# An antibody Fv against a bacterial DUF1902 protein

The binder covers a mixed surface of a bacterial DUF1902 domain-containing protein: a largely nonpolar helical face, neighbouring strands, and loops rich in acidic and polar side chains. All structures and outcomes here are predictions, with no measured affinity behind them.

Target sequence: METIINIHIEKLPEGVYLATSEDIQGLVAQGRTISETLEIARDVAKKLIEAGQKNDNKEVHVQDSFDYPLVVGM

Starting Fv: VH: QVQLVQSGAEVKKPGSSVKVSCKASGYTDELYTDSWVRQAPGQGLEYLGIIIPVVDQTLYNEKFKGRVTITADKSTSTAYMELSSLRSEDTAVYYCARHRIQIFGKGKNTNVWGQGTMVTVSS VL: DVVMTQSPLSLPVTLGQPASISCRSSQSLVLGKRNTYLYWFQQRPGQSPRRLIYKASNRDSGVPDRFSGSGSGTDFTLKISRVEAEDVGVYYCMQDLHVHRTFGQGTKLEIK

A model of the two together, with the target as the first chain:
């Protein structure tokens, strides 16, 4: 079962990346590359959503159609 | 109606470490962050770091360069902050604060502070 | 680091009169669709800080409606429409968009 969250990525002066989300207020993930930061953010988001849905029927936020920017590493 | 109760005041010598506890009581769930802020006498507020206990994730203020360690015990709803290699400049009141995480805008948006723990570093 | 600059640092006010505190950020605090990561805290004498305003303009539960926040981007204002004796204390702005949160220097509000 999948749900969509919006992630904001910012490159910090220290040269690392920070991920936050307007959909999960309090989510923070930091990594050395955009791809690493997104993987950490995905793991954090999954665990937070699961913690919020324990023993409850909860909304699943999936859209039939959307645009997705894909980060391609070298 | 969450309340945060911190451990008592401490007097420390330079070069030692201090560990401050912050215990939550009242009704709570796992969706929260605990952050640590300090205030030197007559000075403003300075952020130390944050923990998300349910995922055991921390983020620290670089200024402290690994001198600060933030941990949590989810079973007792208690956060800990340890500051090592203490200096006289570390003399301050140390606060914990808890913020409830909102998912898709759901849940209360609460921010609660502990009473503070005075740490005095003196020779 | 994001520098948060408050003005004034000392604010003597007559009871019943309005008060206004300015906060400027060295970087924009707006993210994405409309969220602004600017927060206001009140610290009464001898007490812990208390959040008053979140996301620039939203009052926390239990905060009197005489408090209001406004602004966007880098320039922000906290207003108290009618100052009461209980409003004495130090007010801090804080940003929570960039990696390590930073606070303004504080504005000490006093009754003159």
């Amino acid at each position: 079962m999948e749900t969509i969250i919006n992630i904001h990525i910012e490159k910090l002066p220290e040269g690392v990346y920070l991920a936050t989300s307007e959909d999960i207020q309090g989510l923070v993930a930091q990594g050395r590359t955009i791809s690493e930061t997104l993987e950490i953010a995905r793991d954090v988001a999954k665990k937070l959503i699961e913690a919020g849905q324990k023993n409850d029927n909860k909304e699943v936020h999936v859209q039939d159609s959307f645009d997705y920017p894909l980060v391609v590493g070298m | 109606q969450v309340q945060l109760v911190q451990s008592g005041a401490e007097v420390k010598k330079p070069g030692s470490s201090v560990k401050v506890s912050c215990k939550a009581s009242g009704y709570t769930d796992e969706l929260y962050t605990d952050s640590w802020v300090r205030q030197a006498p007559g000075q403003g507020l300075e952020y130390l770091g944050i923990i998300i206990p349910v995922v055991d994730q921390t983020l620290y203020n670089e200024k402290f360069k690994g001198r600060v360690t933030i941990t949590a015990d989810k079973s007792t709803s208690t956060a800990y902050m340890e500051l090592s290699s203490l200096r006289s400049e570390d003399t301050a009141v140390y606060y914990c604060a808890r913020h409830r995480i909102q998912i898709f805008g759901k849940g209360k948006n609460t921010n609660v502070w502990g009473q503070g723990t005075m740490v005095t570093v003196s020779s | 680091d994001v520098v948060m600059t408050q003005s004034p640092l000392s604010l003597p006010v007559t009871l019943g009169q309005p008060a206004s505190i300015s906060c400027r950020s060295s970087q924009s605090l707006v993210l994405g669709k409309r969220n602004t990561y600017l927060y206001w805290f009140q610290q009464r004498p001898g007490q812990s800080p208390r959040r008053l305003i979140y996301k620039a303009s939203n009052r926390d539960s239990g905060v009197p409606d005489r408090f209001s926040g406004s602004g966007s981007g880098t320039d922000f204002t906290l207003k108290i429409s009618r100052v009461e004796a209980e409003d004495v204390g130090v007010y801090y702005c804080m940003q929570d968009l960039h990696v390590h949160r930073t606070f303004g220097q504080g504005t000490k509000l006093e009754i003159k």

Binder residues carry H: or L: for the heavy or light chain and are numbered sequentially along each chain; target residues have no prefix. Each variant is built on and compared with the baseline, the best design so far.

## The heavy-chain loops and CDR-L3

With H:F104E in CDR-H3, the modelled interface deteriorates. The phenylalanine lies against I5, D23 and H61, and its backbone hydrogen-bonds to that of D23. Glutamate cannot be placed reliably, but it probably sacrifices the ring's packing and brings a negative charge near D23.

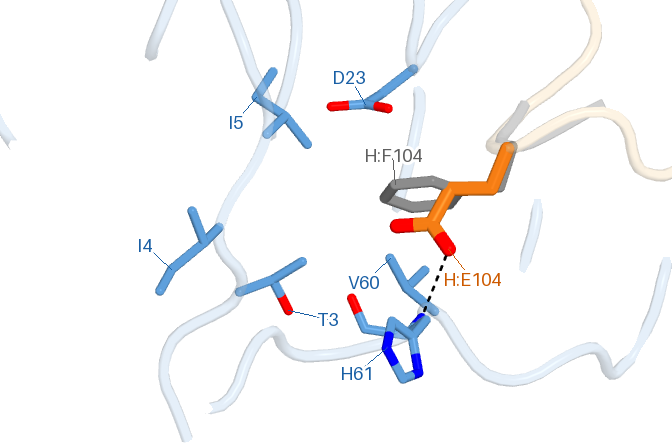
H:F104E near I5, D23 and H61, with the old side chain in gray, the new one in orange and target residues in blue. Only one of the repeated predictions is pictured each time, with dashes for its possible hydrogen bonds; some don't hold up in repeat predictions, and the text doesn't count them.

When H:V55W in CDR-H2 is combined with H:I103F in CDR-H3, the modelled interface deteriorates sharply. The valine rests on V44, K47 and L48 of the helix, while the isoleucine meets I24 and I49. Both replacements have uncertain positions. The rings may be too bulky for these sites, although neither change can be blamed alone.

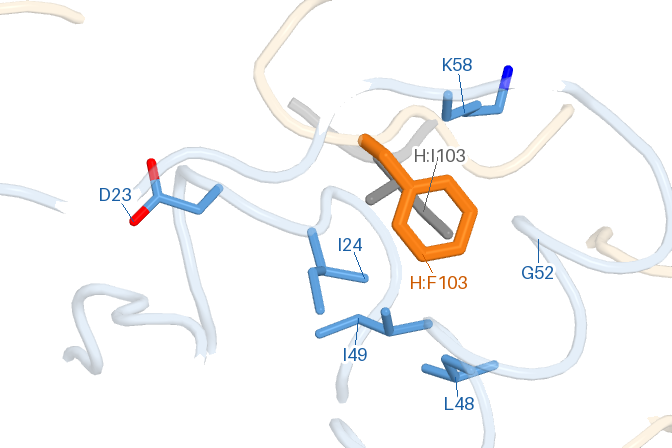
H:I103F with I24, L48 and I49.

L:V99L in CDR-L3 leaves the modelled interface essentially unchanged. Leucine touches the strand residues L12 and L18 just as valine does, so its extra carbon appears to add little. Valine stays.

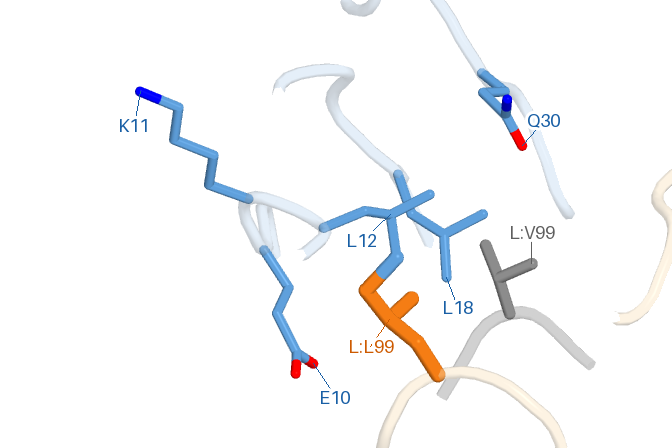
L:V99L beside E10, L12 and L18.

With L:R101W, also in CDR-L3, the modelled interface improves, and this variant becomes the baseline. Neither residue touches the target consistently, though elsewhere H:E30 gains contact with A51. The contacts do not explain the result; an effect on loop support is one possibility.

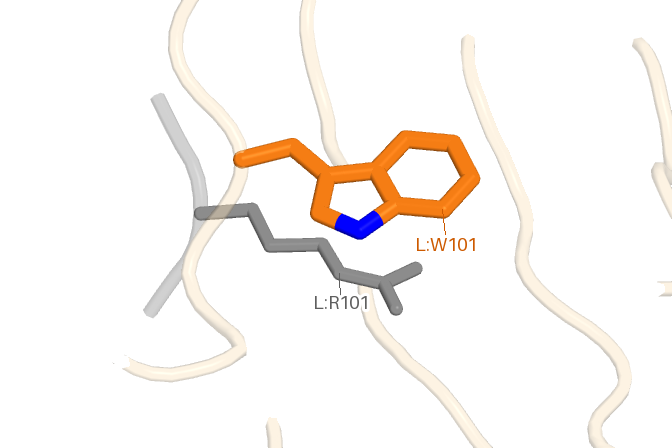
L:R101W, with no target residue close enough to be drawn.

Pairing H:Q57T in CDR-H2 with H:R100Y in CDR-H3 makes little difference to the modelled interface. Glutamine sits against V44, whereas the shorter threonine only grazes V28 and V44. Neither residue at H:100 keeps a contact with the target, and the pair is set aside.

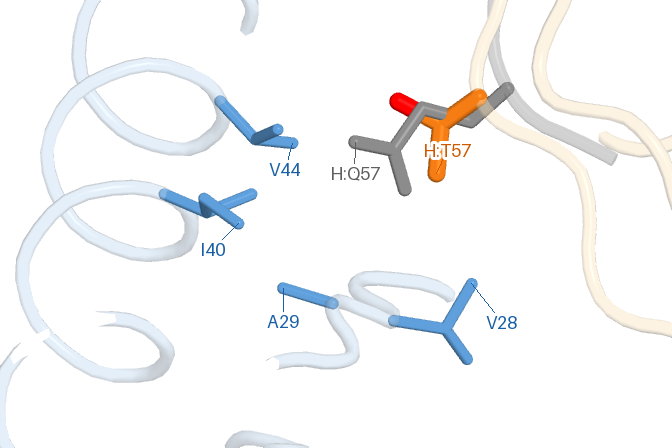
H:Q57T near V28, I40 and V44.

The next variant carries H:L31Y in CDR-H1 and L:V99F, and its modelled interface deteriorates. Leucine covers L48, A51 and G52, but tyrosine keeps only A51, and the adjacent H:E30 loses its A51 contact and its salt bridge to K54. L:V99 touches V28 in this baseline, while phenylalanine meets L12 and L18. Poorer packing along the helix is a plausible cause, but the two changes are not separated.

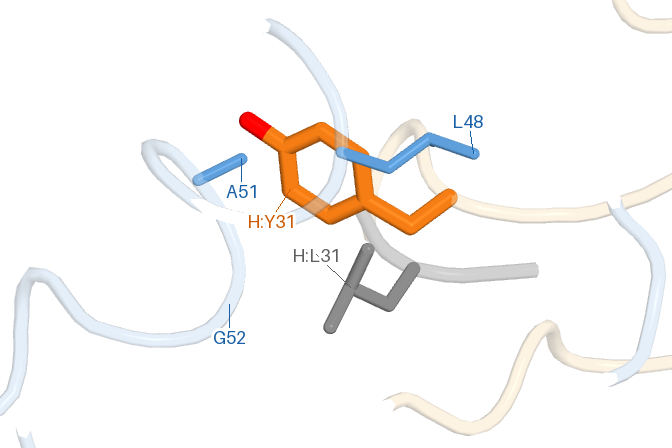
H:L31Y with L48, A51 and G52.

## The rim of the interface

H:V54L in CDR-H2 and H:K106Y in CDR-H3 together improve the modelled interface, and both are carried forward. Valine brushes L48, and leucine extends this light contact to K47 and A51. Lysine lies against E59, whereas tyrosine lies against K58.

Elsewhere, H:R100 forms a salt bridge with D56, and H:D29 reaches N55 while approaching the like charge of D56. The bridge from H:E30 to K54 is lost. Removing a positive charge near K58 may help, but the gain belongs to the pair.

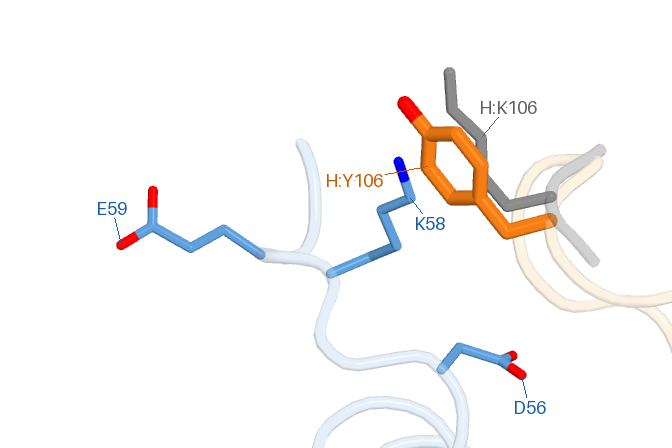
H:K106Y near D56, K58 and E59.

When L:V99L is made on this baseline, the modelled interface holds level. Valine's contact with V28 gives way to a leucine contact with L12 and a backbone hydrogen bond to E10, while L:K55 loses its hydrogen bond to Q25. These effects may cancel, and the change is not kept.

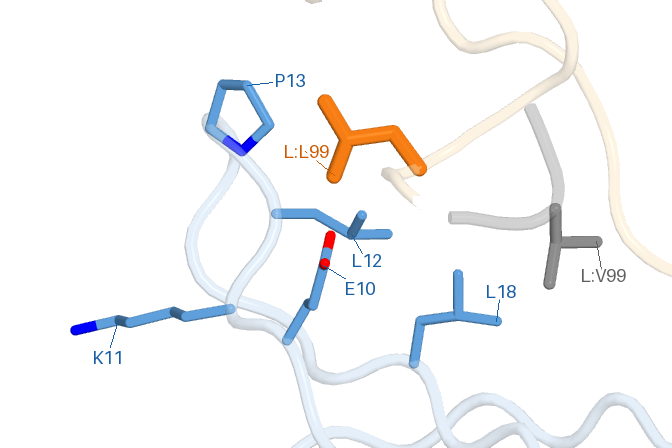
L:V99L near E10, L12 and L18, with the old binder laid onto the new pose.

H:T58I in CDR-H2 has no appreciable effect on the modelled interface. Neither side chain engages the target steadily, which may explain the tolerance. H:V55 gains contact with L48, while H:I101 parts from L48 and H:T33 from G26. Threonine remains.

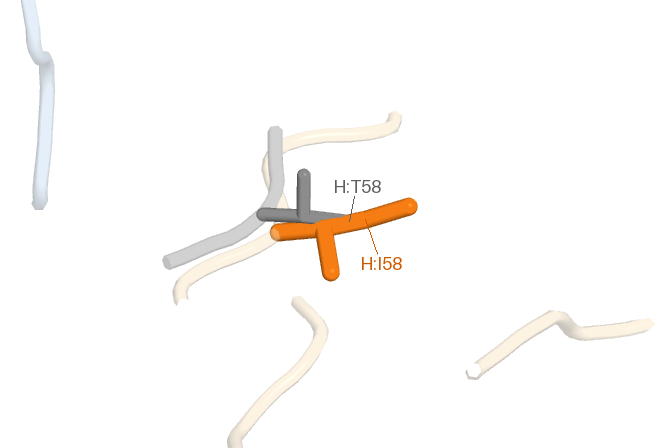
H:T58I, with no target residue near enough to show.

With H:Y106M and the CDR-L1 change L:R34G, the modelled interface improves, giving a new baseline. Methionine retains tyrosine's contact with K58, and glycine gives up arginine's marginal contact with E22. H:D29 leaves N55 and is no longer close to D56, and the salt bridge from H:R100 to D56 disappears. Less repulsion between the aspartates, or glycine's greater backbone freedom, could contribute. The contacts do not settle the cause, and neither change is tested alone.

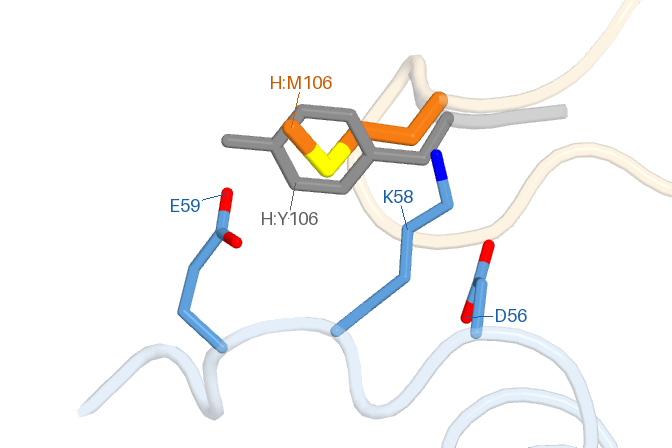
H:Y106M with D56, K58 and E59.

## The helical face and the adjoining loop

H:I52Y in CDR-H2 causes the modelled interface to deteriorate markedly. Isoleucine nestles against the loop residues L27 and V28, but tyrosine meets L48 on the helix instead. H:I101 loses L48, H:T33 loses G26, and the framework residue H:E62 shifts from E14 to P13. New contacts from H:V55 to L48 and from H:D29 to N55 do not compensate. The long, rigid ring probably cannot fit where the branched side chain sits, and so disturbs the surrounding packing.

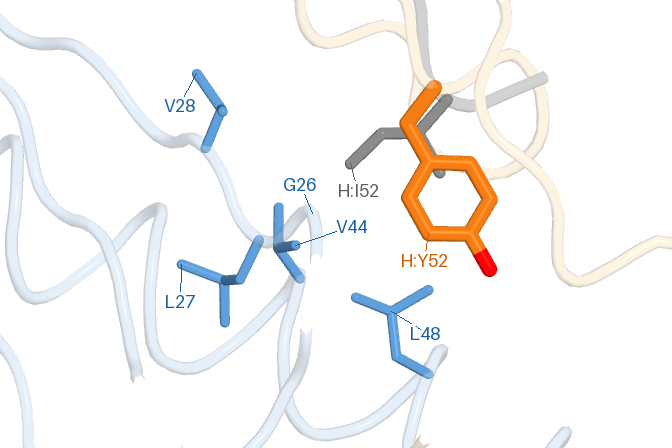
H:I52Y among G26, L27, V28 and L48.

Under H:L31H, the modelled interface deteriorates. Leucine contacts L48 and A51, whereas histidine lies along A51, G52 and N55 and hydrogen-bonds to N55. H:I101 gains G26, and the L:G32 backbone bonds to E22. However, H:I103 loses L48, and both H:Q57 and H:L59 lose V28.

Like tyrosine at this position, histidine gives up L48. This suggests that nonpolar contact with that leucine is worth more than an added hydrogen bond, which must compete with water.

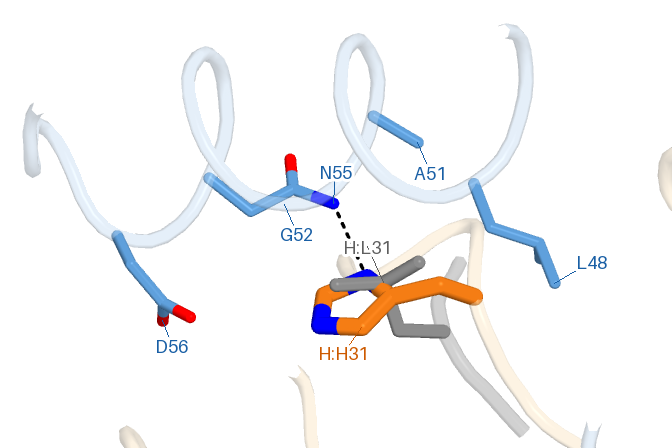
H:L31H beside L48, A51, G52 and N55.

## The acidic loop and neighbouring strands

H:F104Y with H:G105D, both in CDR-H3, leaves the modelled interface much as it was. Tyrosine preserves the contacts with I5 and D23, including the backbone hydrogen bond. It also reaches V60 and hydrogen-bonds to T3 and the I4 backbone. Aspartate bonds to Q25, where glycine only skims D23, and H:L31 gains G52.

The cost of stripping water from these polar groups may offset their new bonds. An aromatic ring at H:104 seems to preserve the packing, but the pair is not adopted.

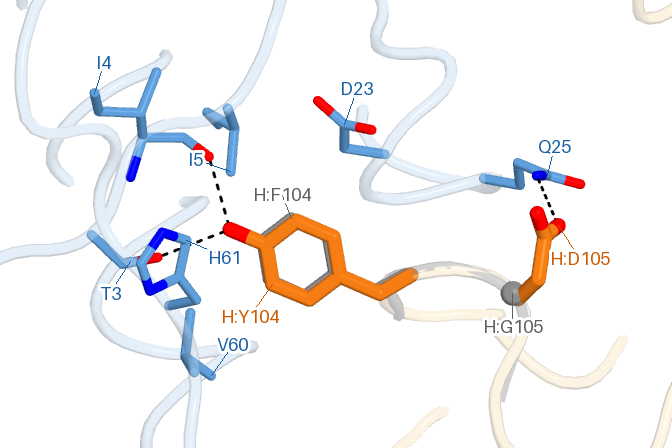
H:F104Y and H:G105D with T3, I4, I5, D23 and Q25.

Applied to the current baseline, L:V99L neither improves nor degrades the modelled interface appreciably. Both residues touch L12; valine's backbone hydrogen bond to E10 is lost, while H:R100 regains its salt bridge to D56. Valine stays, and the two side chains appear interchangeable in each background tested.

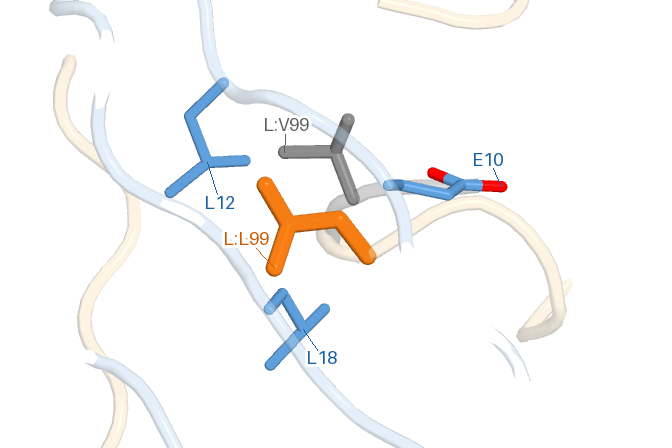
L:V99L with E10, L12 and L18.

After H:Q102R in CDR-H3 and L:L31E in CDR-L1, the modelled interface is about the same, and neither change is retained. Arginine keeps glutamine's backbone-to-backbone hydrogen bond with Q25, an interaction that needs no particular side chain. Leucine rests against H8 and E22, which glutamate scarcely reaches, perhaps because E22 repels it.

Elsewhere, H:L31 gains G52, the H:T58 backbone bonds to Q30, and H:E62 moves from E14 to P13. H:I103 loses L48 and L:K55 loses its bond to Q25, so gains and losses may balance.

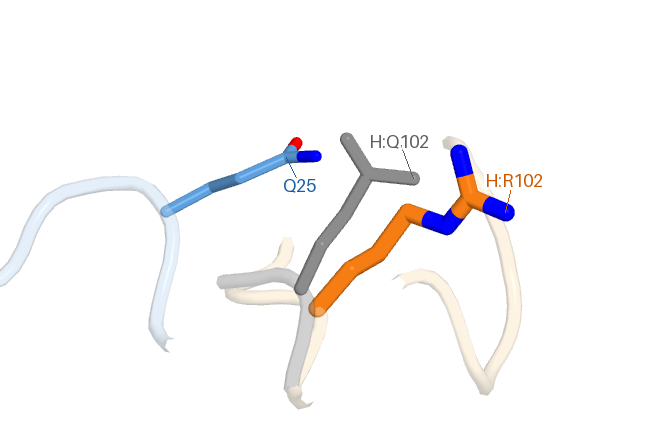
H:Q102R beside Q25.

## The whole interface

The best design carries H:V54L, H:K106M, L:R34G and L:R101W. Its modelled interface improves greatly on that of the starting Fv, although confidence in the predicted interface is only moderate.

Best design: VH: QVQLVQSGAEVKKPGSSVKVSCKASGYTDELYTDSWVRQAPGQGLEYLGIIIPLVDQTLYNEKFKGRVTITADKSTSTAYMELSSLRSEDTAVYYCARHRIQIFGMGKNTNVWGQGTMVTVSS VL: DVVMTQSPLSLPVTLGQPASISCRSSQSLVLGKGNTYLYWFQQRPGQSPRRLIYKASNRDSGVPDRFSGSGSGTDFTLKISRVEAEDVGVYYCMQDLHVHWTFGQGTKLEIK

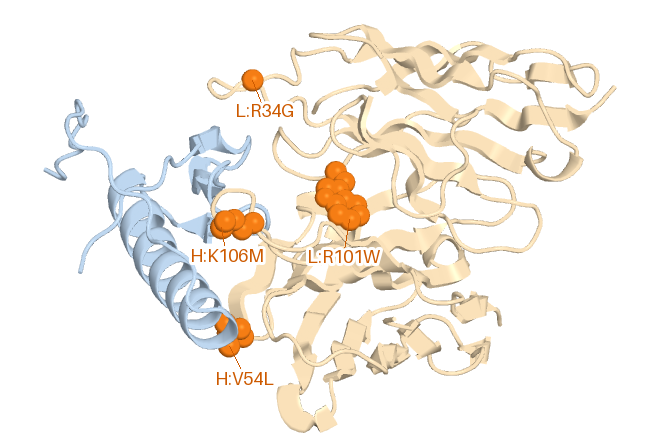
The final complex, with the target in pale blue, the binder in pale orange and side chains that differ from the start as orange spheres.

The predictions favor compact aliphatic side chains across the helix and adjoining loop: H:L31 on L48 and A51, and H:I52 on L27 and V28. H:V55 on V44 and K47, and H:I103 on I24, L48 and I49, fit the same pattern, though they are changed only together. At H:104, an aromatic ring against I5 and D23 is preferred.

Polar contacts surround this core. The backbones of H:Q102 and H:F104 pair with Q25 and D23, while H:E30 and L:K33 form salt bridges to K54 and D23. L:N35 and L:Y37 hydrogen-bond to E22, L:K55 to Q25, and L:H98 to E10.

The predicted gains come from the rim or from outside direct contact. They involve tryptophan at L:101 and, within paired changes, leucine at H:54, glycine at L:34 and an uncharged side chain at H:106 beside K58. Either valine or leucine serves at L:99. The predictions argue against glutamate at H:104, polar rings at H:31 or H:52, enlarging H:55 and H:103 together, and trading nonpolar packing for extra hydrogen bonds.